User: The target is a DUF2249 domain-containing protein from Halobacteria, possibly just one domain of it.

Target: MQSPETVVDGTNAPSDRPRTVIDVRSLGPPEPLKNTLEKLVELPDETVLVQRNDRVPQFLFPKLEDRGYAYETVEGGEASDDSEGRSPSSGRTQSGDEVVTVIWRP

Starting minibinder: SHYRIMRVFFEGDALIFEDIETGEELRFYMEEELREYFFQEYSHNPPPPPGRIVVKDEKGRNVELVIQAVGADPAAGIILMRLYSQRLLQ

A model of the two together, with the target as the first chain:
Amino acid sequence: MQSPETVVDGTNAPSDRPRTVIDVRSLGPPEPLKNTLEKLVELPDETVLVQRNDRVPQFLFPKLEDRGYAYETVEGGEASDDSEGRSPSSGRTQSGDEVVTVIWRP
Amino acid sequence: SHYRIMRVFFEGDALIFEDIETGEELRFYMEEELREYFFQEYSHNPPPPPGRIVVKDEKGRNVELVIQAVGADPAAGIILMRLYSQRLLQ
């Protein structure tokens, strides 16, 4: 598996910006949503946020769109949705693979 | 590992954890917009893995719970959970 920060290079996110990682895999609903949105408020606009999760964060996507963020989710190391902000298929990936969501200001 | 089996449901604004052996009720609160999401997620089959959440107690203090859903009766609005720990934050 690529490190979560290097997943950014396979997405449409700006490659020349700082990157910050959060890991929400030990948190239960609704904490991944809350923690991600709170972190985005804290970060400078130029920083790309990388969320490590154990499932697709489908409830997050409308919240990101409402706030003007772009995002892409990568399951098992491959990006699955890089435009329009609609979520990929929900649910847990096979065999404990990570789900990484890259979030940025376009 | 030690846990209590709790019947979990909303009563008005409160999130209730009722110990099925003792009848003790623990009363917590979460933001209104998150309640339906919480209930939907923990009613899935399979449910989420064990995880940490943070809720408010009656004095507004943050309490960390480690929980795992083990069953649900959506028609009754009840989730059956293992409560592994309860910890006042700060």
């Amino acid at each position: 598996m690529q490190s979560p920060e290097t997943v950014v290079d396979g997405t449409n996110a700006p490659s020349d910006r700082p990157r910050t990682v959060i890991d929400v895999r030990s948190l239960g609903p609704p904490e991944p949503l809350k923690n991600t949105l709170e972190k985005l408020v804290e970060l400078p606009d130029e920083t790309v946020l990388v969320q490590r999760n154990d499932r697709v964060p489908q409830f997050l996507f409308p919240k990101l769109e409402d706030r003007g963020y772009a995002y892409e989710t990568v399951e098992g190391g491959e990006a699955s949705d890089d435009s329009e902000g609609r979520s990929p298929s929900s649910g847990r990936t096979q065999s404990g693979d990570e789900v990484v969501t890259v979030i940025w200001r376009p | 590992s030690h846990y209590r089996i709790m019947r979990v449901f909303f009563e008005g604004d409160a999130l209730i954890f009722e110990d099925i052996e003792t009848g003790e009720e623990l009363r917590f609160y979460m933001e209104e917009e998150l309640r339906e999401y919480f209930f939907q997620e923990y009613s899935h089959n399979p449910p989420p893995p064990p995880g940490r959440i943070v809720v408010k107690d009656e004095k507004g203090r943050n309490v960390e719970l480690v929980i795992q859903a083990v069953g649900a009766d959506p028609a009754a609005g009840i989730i059956l959970m293992r409560l592994y720990s309860q910890r006042l934050l700060q």

Where is the binding site?

Model: It spans the target's Arg25 to Pro30 loop, loop residues Asp54 and Arg55, and helical residues including Glu31, Leu33, Lys34, Phe59, Lys63 and Arg67. All structures and binding changes here are computed predictions, not observations. Each variant is compared with the template, the best design so far, and only improvements carry forward.

User: Binder Leu34, in helix 1, rests against target Pro30. What does p.Leu34Phe do?

Model: Predicted binding is improved, and this becomes the template. Phe34 reaches target Pro30, Leu33 and Lys34, probably covering that patch more fully. Binder Met30 also meets target Pro30, though binder Tyr42 loses its hydrogen bond to target Pro29.

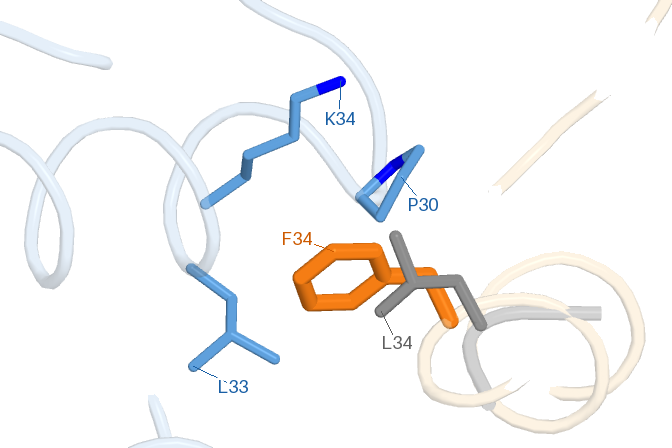
The p.Leu34Phe swap, old side chain gray and new orange, with target Pro30, Leu33 and Lys34 in blue. Here and below, any dashes link polar atoms that lie close in one sampled model; the description keeps to bonds found in a majority of the models.

User: With Phe34 touching that patch, what about p.Phe34Ile?

Model: Predicted affinity falls sharply. Ile34 misses target Leu33 and the binder's Met30 contact goes, although its Tyr42 hydrogen bond returns. Like leucine, isoleucine seems to lack the ring's reach.

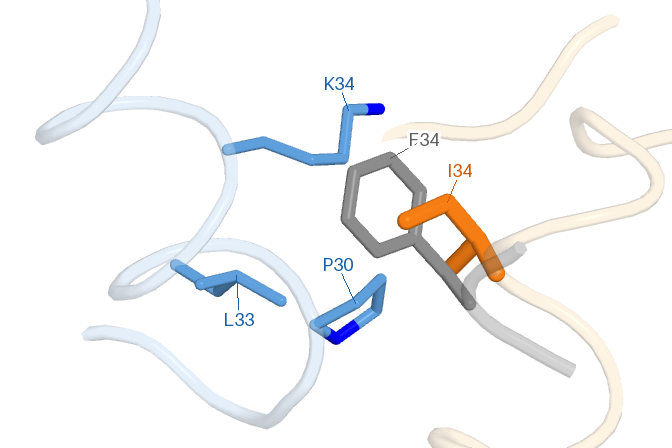
The p.Phe34Ile swap beside target Pro30, Leu33 and Lys34.

User: Binder Arg52, in strand 4, pairs backbones with target Ser26 and Gly28, makes a further hydrogen bond to Ser26 and touches Leu27. How does p.Arg52Tyr fare?

Model: It is predicted to be harmful. Tyrosine keeps the pairing and lies against target Ser26 and Leu27 without the extra hydrogen bond. Its bulky ring may suit this loop poorly.

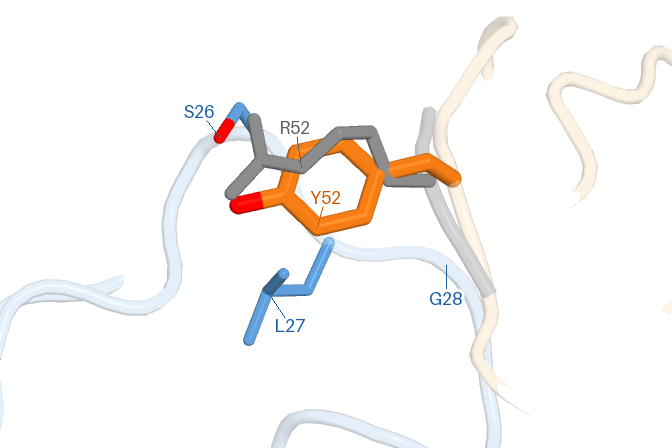
The p.Arg52Tyr swap with target Ser26, Leu27 and Gly28.

User: And p.Arg52Met, replacing the same arginine?

Model: Predicted binding is essentially unchanged. Methionine keeps the pairing and the target Leu27 contact. It also lacks the extra hydrogen bond, so that loss alone is unlikely to explain tyrosine's result.

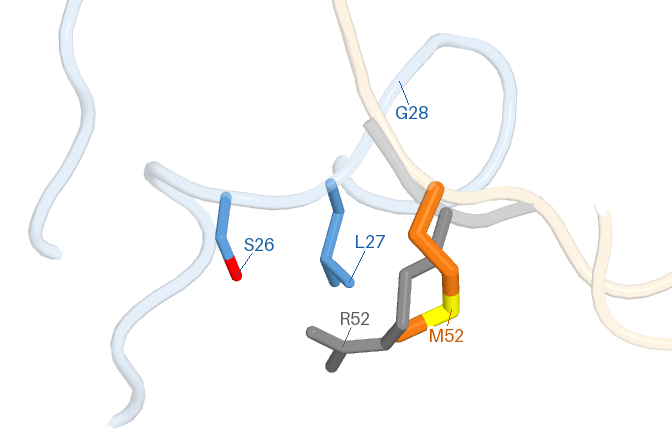
The p.Arg52Met swap with target Ser26, Leu27 and Gly28.

User: Binder Tyr42, in helix 1, leans on target Pro29. What follows from p.Tyr42Trp?

Model: Predicted affinity rises, and Trp42 joins the template. It covers target Gly28 and Pro29 and hydrogen-bonds to the Pro29 backbone. The indole probably suits this loop by combining a broad face with an NH donor.

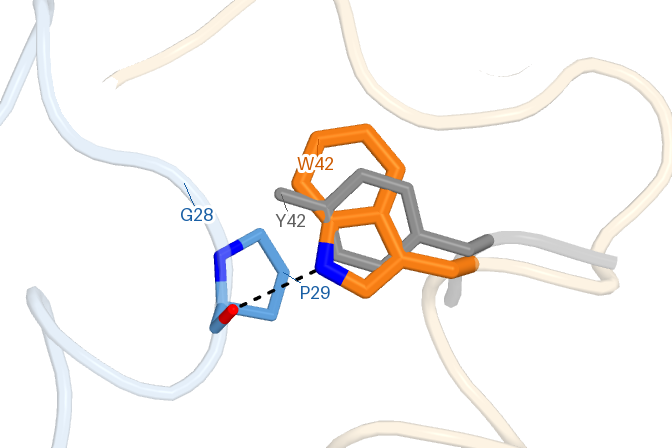
The p.Tyr42Trp swap near target Gly28 and Pro29.

User: Binder loop residue Pro48 also touches target Pro29. What about p.Pro48Tyr?

Model: The swap is predicted to be tolerated, without gain, so Pro48 stays. Tyrosine contacts target Arg55 instead, perhaps an even trade.

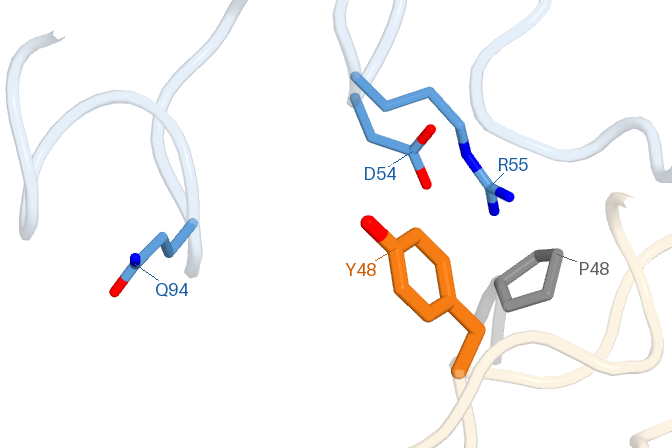
The p.Pro48Tyr swap, with the old binder overlaid on the new pose, near target Asp54, Arg55 and Gln94.

User: Binder Trp42 covers target Gly28 and Pro29. What does p.Trp42Ile do?

Model: Predicted binding is greatly reduced. Isoleucine only grazes target Pro29, and its side chain cannot hydrogen-bond. New contacts from binder Phe38 to target Pro29 and binder Gln40 to target Phe59 apparently cannot replace the ring.

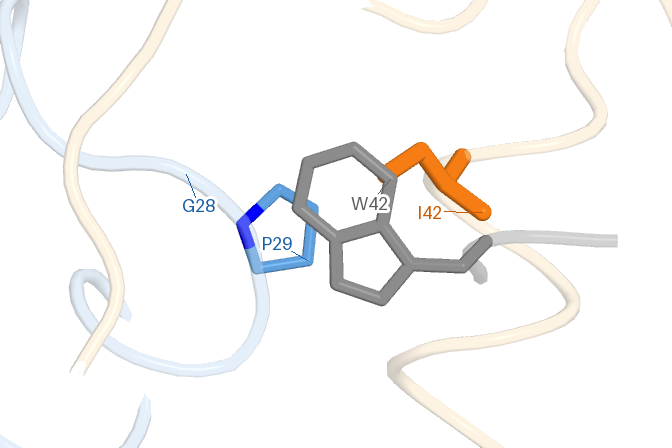
The p.Trp42Ile swap near target Gly28 and Pro29.

User: Binder Ile53, in strand 4, sits against target Gly28 and Glu31. How about p.Ile53Gln?

Model: It is predicted to be very damaging. Glutamine retains target Glu31 but leaves Gly28, while binder Gln40 picks up target Phe59. A polar amide is probably a poor substitute for nonpolar packing against the glycine.

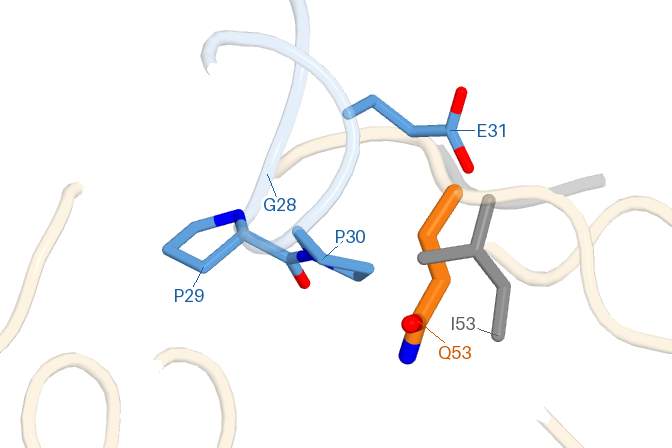
The p.Ile53Gln swap with target Gly28, Pro29, Pro30 and Glu31.

User: Binder loop residue Pro49 just brushes target Asp54 and Arg55. What happens with p.Pro49Arg?

Model: Predicted affinity increases, and the template takes Arg49, which forms a salt bridge with target Asp54. Binder Asn45 and Pro46 gain backbone hydrogen bonds to target Arg55, and binder Pro47 replaces Pro48 against target Pro29. Both charge pairing and loop rearrangement may contribute.

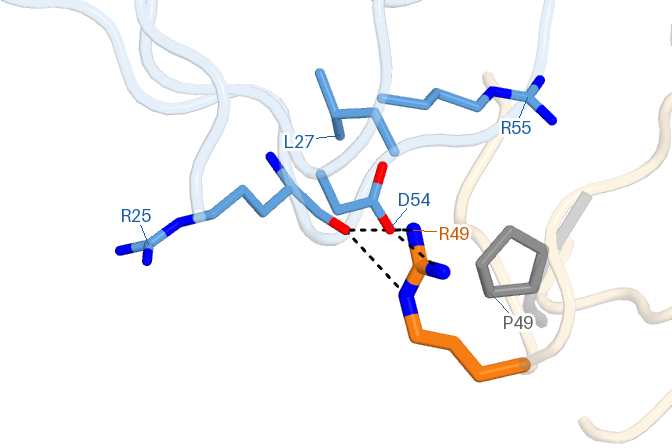
The p.Pro49Arg swap among target Arg25, Leu27, Asp54 and Arg55.

User: Binder Glu41, in helix 1, now touches target Pro29 and Phe59 and forms a salt bridge with Arg55. What about p.Glu41Tyr?

Model: Predicted affinity decreases. Tyrosine contacts the same residues but cannot pair charges with target Arg55, which is the likely cost.

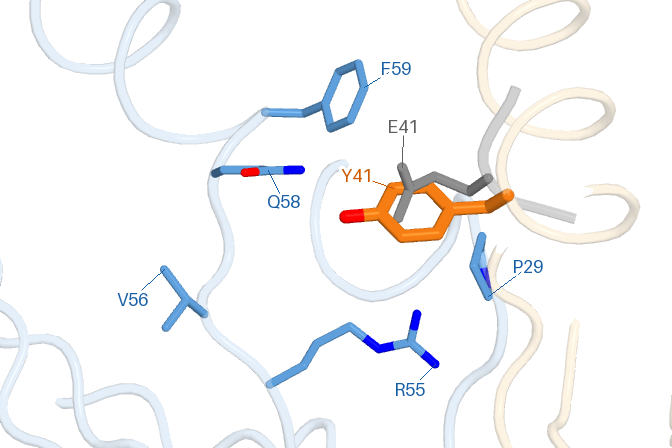
The p.Glu41Tyr swap with target Pro29, Arg55, Gln58 and Phe59.

User: Binder Phe38, in helix 1, skims target Pro29 and Pro30. How does p.Phe38Trp fare?

Model: Predicted binding is reduced. Tryptophan hydrogen-bonds to the target's Pro29 backbone and presses on Pro30, while binder Pro46 loses its bond to target Arg55. These contacts do not clearly explain the result.

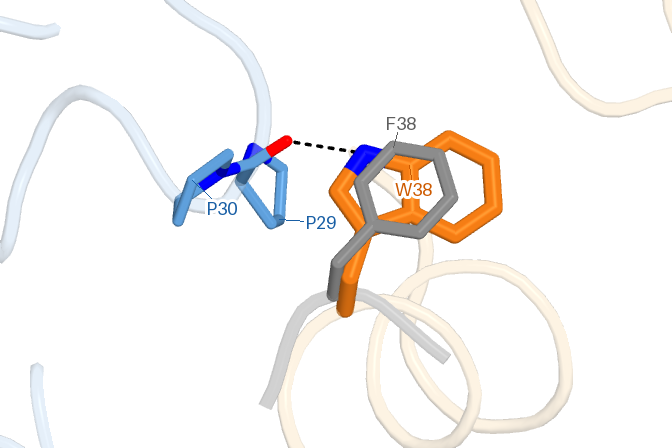
The p.Phe38Trp swap beside target Pro29 and Pro30.

User: Binder Gln40, on the same helix, has only slight contact with target Phe59. And p.Gln40Lys?

Model: It is predicted to be harmless, with no benefit. Lysine is just as peripheral, probably leaving its charge little to act on.

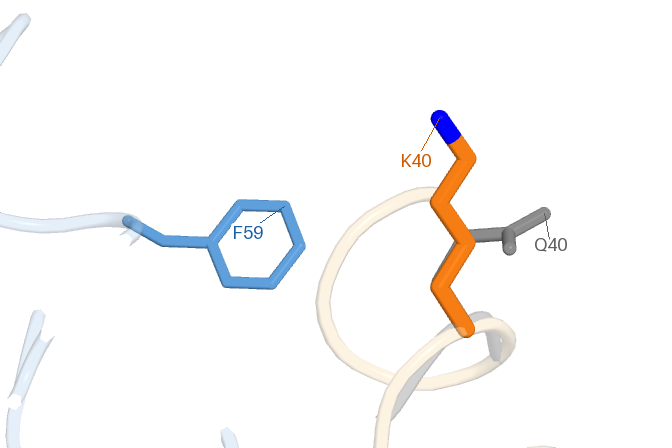
The p.Gln40Lys swap near target Phe59.

User: Binder Val54, in strand 4, hydrogen-bonds through its backbone to target Glu31. What does p.Val54Arg do?

Model: Predicted binding is about unchanged. The bond persists, as it needs no particular side chain, and arginine adds no salt bridge.

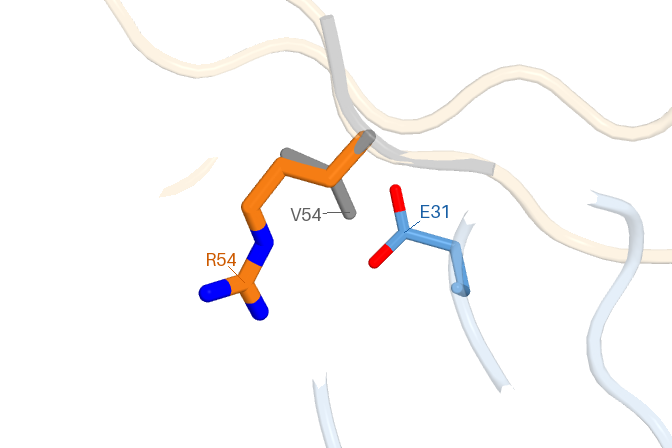
The p.Val54Arg swap near target Glu31.

User: Returning to binder Ile53, against target Gly28 and Glu31, what about p.Ile53Val?

Model: This is predicted to be tolerated, and Ile53 stays. Valine keeps target Gly28 and gives up Glu31, the reverse of glutamine, suggesting that nonpolar contact with Gly28 matters more.

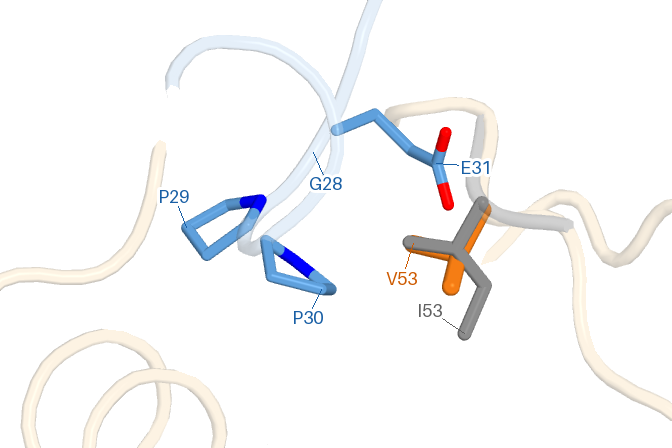
The p.Ile53Val swap with target Gly28, Pro29, Pro30 and Glu31.

User: Binder Tyr37, in helix 1, contacts target Pro29, Pro30, Leu33 and Phe59. What happens with p.Tyr37Pro?

Model: The swap is predicted to be advantageous and enters the template. Proline keeps only target Leu33 and Phe59, but binder Glu33 gains salt bridges to target Lys63 and Arg67. Binder Glu31 loses its bridge to target Lys34, and binder Pro46 its bond to target Arg55. Proline usually strains helices, but fairly early in this one it may allow a shift that favors the new charge pairs.

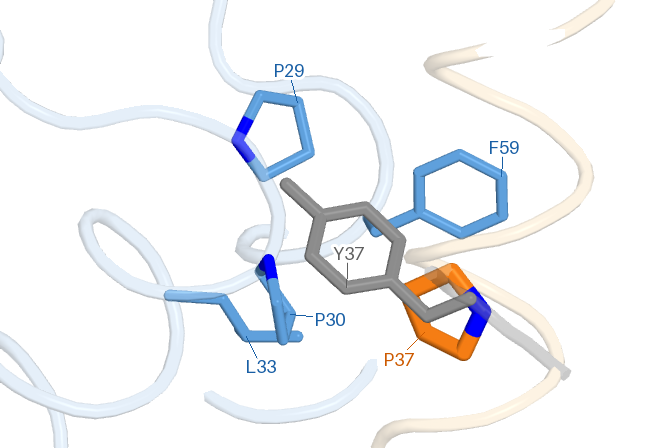
The p.Tyr37Pro swap with target Pro29, Pro30, Leu33 and Phe59.

User: Binder Glu41 still touches target Pro29 and Phe59 and pairs with Arg55. How does p.Glu41Tyr fare on this template?

Model: Predicted affinity falls steeply. Tyrosine contacts those residues and hydrogen-bonds to the target's Gln58 backbone, but the salt bridge is gone. Binder Arg52 also loses its backbone pairing with target Ser26 and its Leu27 contact, which may explain the larger penalty.

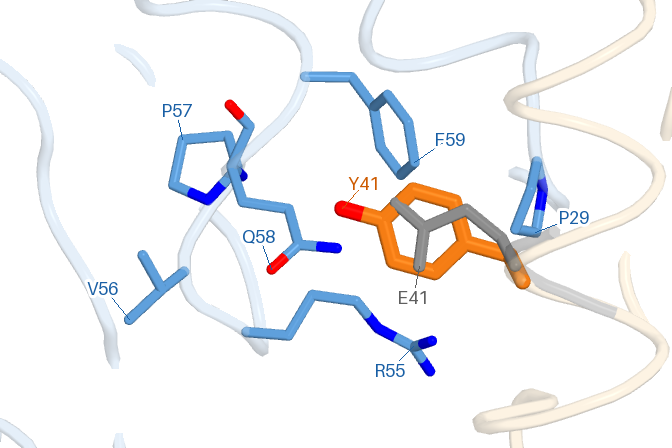
The p.Glu41Tyr swap with target Pro29 and Arg55 through Phe59.

User: Binder Arg52 lies along target Ser26, Leu27 and Gly28 in the template. What about p.Arg52Lys?

Model: Predicted binding is effectively unchanged. Lysine keeps just the backbone pairing with target Ser26 and Gly28, which seems sufficient when the side chain is flexible.

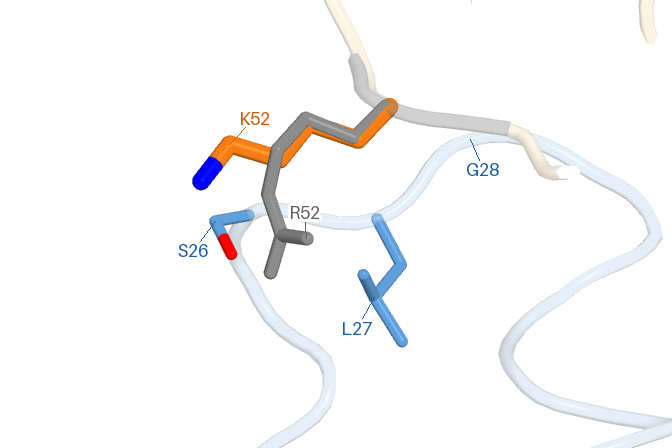
The p.Arg52Lys swap with target Ser26, Leu27 and Gly28.

User: Which design is best overall?

Model: It is p.Leu34Phe/p.Tyr37Pro/p.Tyr42Trp/p.Pro49Arg. Its predicted binding is greatly improved over the start, and its interface is modelled with confidence.

Sequence: SHYRIMRVFFEGDALIFEDIETGEELRFYMEEEFREPFFQEWSHNPPPRPGRIVVKDEKGRNVELVIQAVGADPAAGIILMRLYSQRLLQ

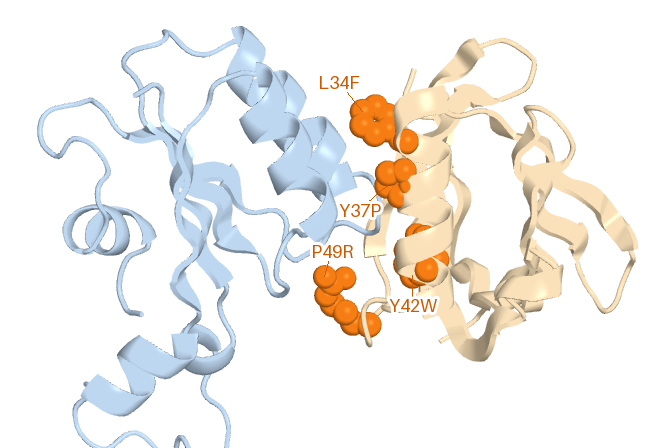
The whole complex, target pale blue and binder pale orange, with side chains that differ from the start as orange spheres.

User: What does this target want from a binder?

Model: The predictions favor aromatic rings around the target's Gly28 to Lys34 stretch: phenylalanine at binder position 34 and tryptophan at 42. Binder positions 52 and 54 supply backbone hydrogen bonds, with a flexible side chain preferred at 52, while 53 suits a branched nonpolar one.

Around this core they favor complementary charges: binder Glu41 for target Arg55, binder Arg49 for target Asp54 and, alongside proline at 37, binder Glu33 for target Lys63 and Arg67. In the binder, they argue against isoleucine at 34 or 42, glutamine at 53, tyrosine at 41 or 52, and tryptophan at 38.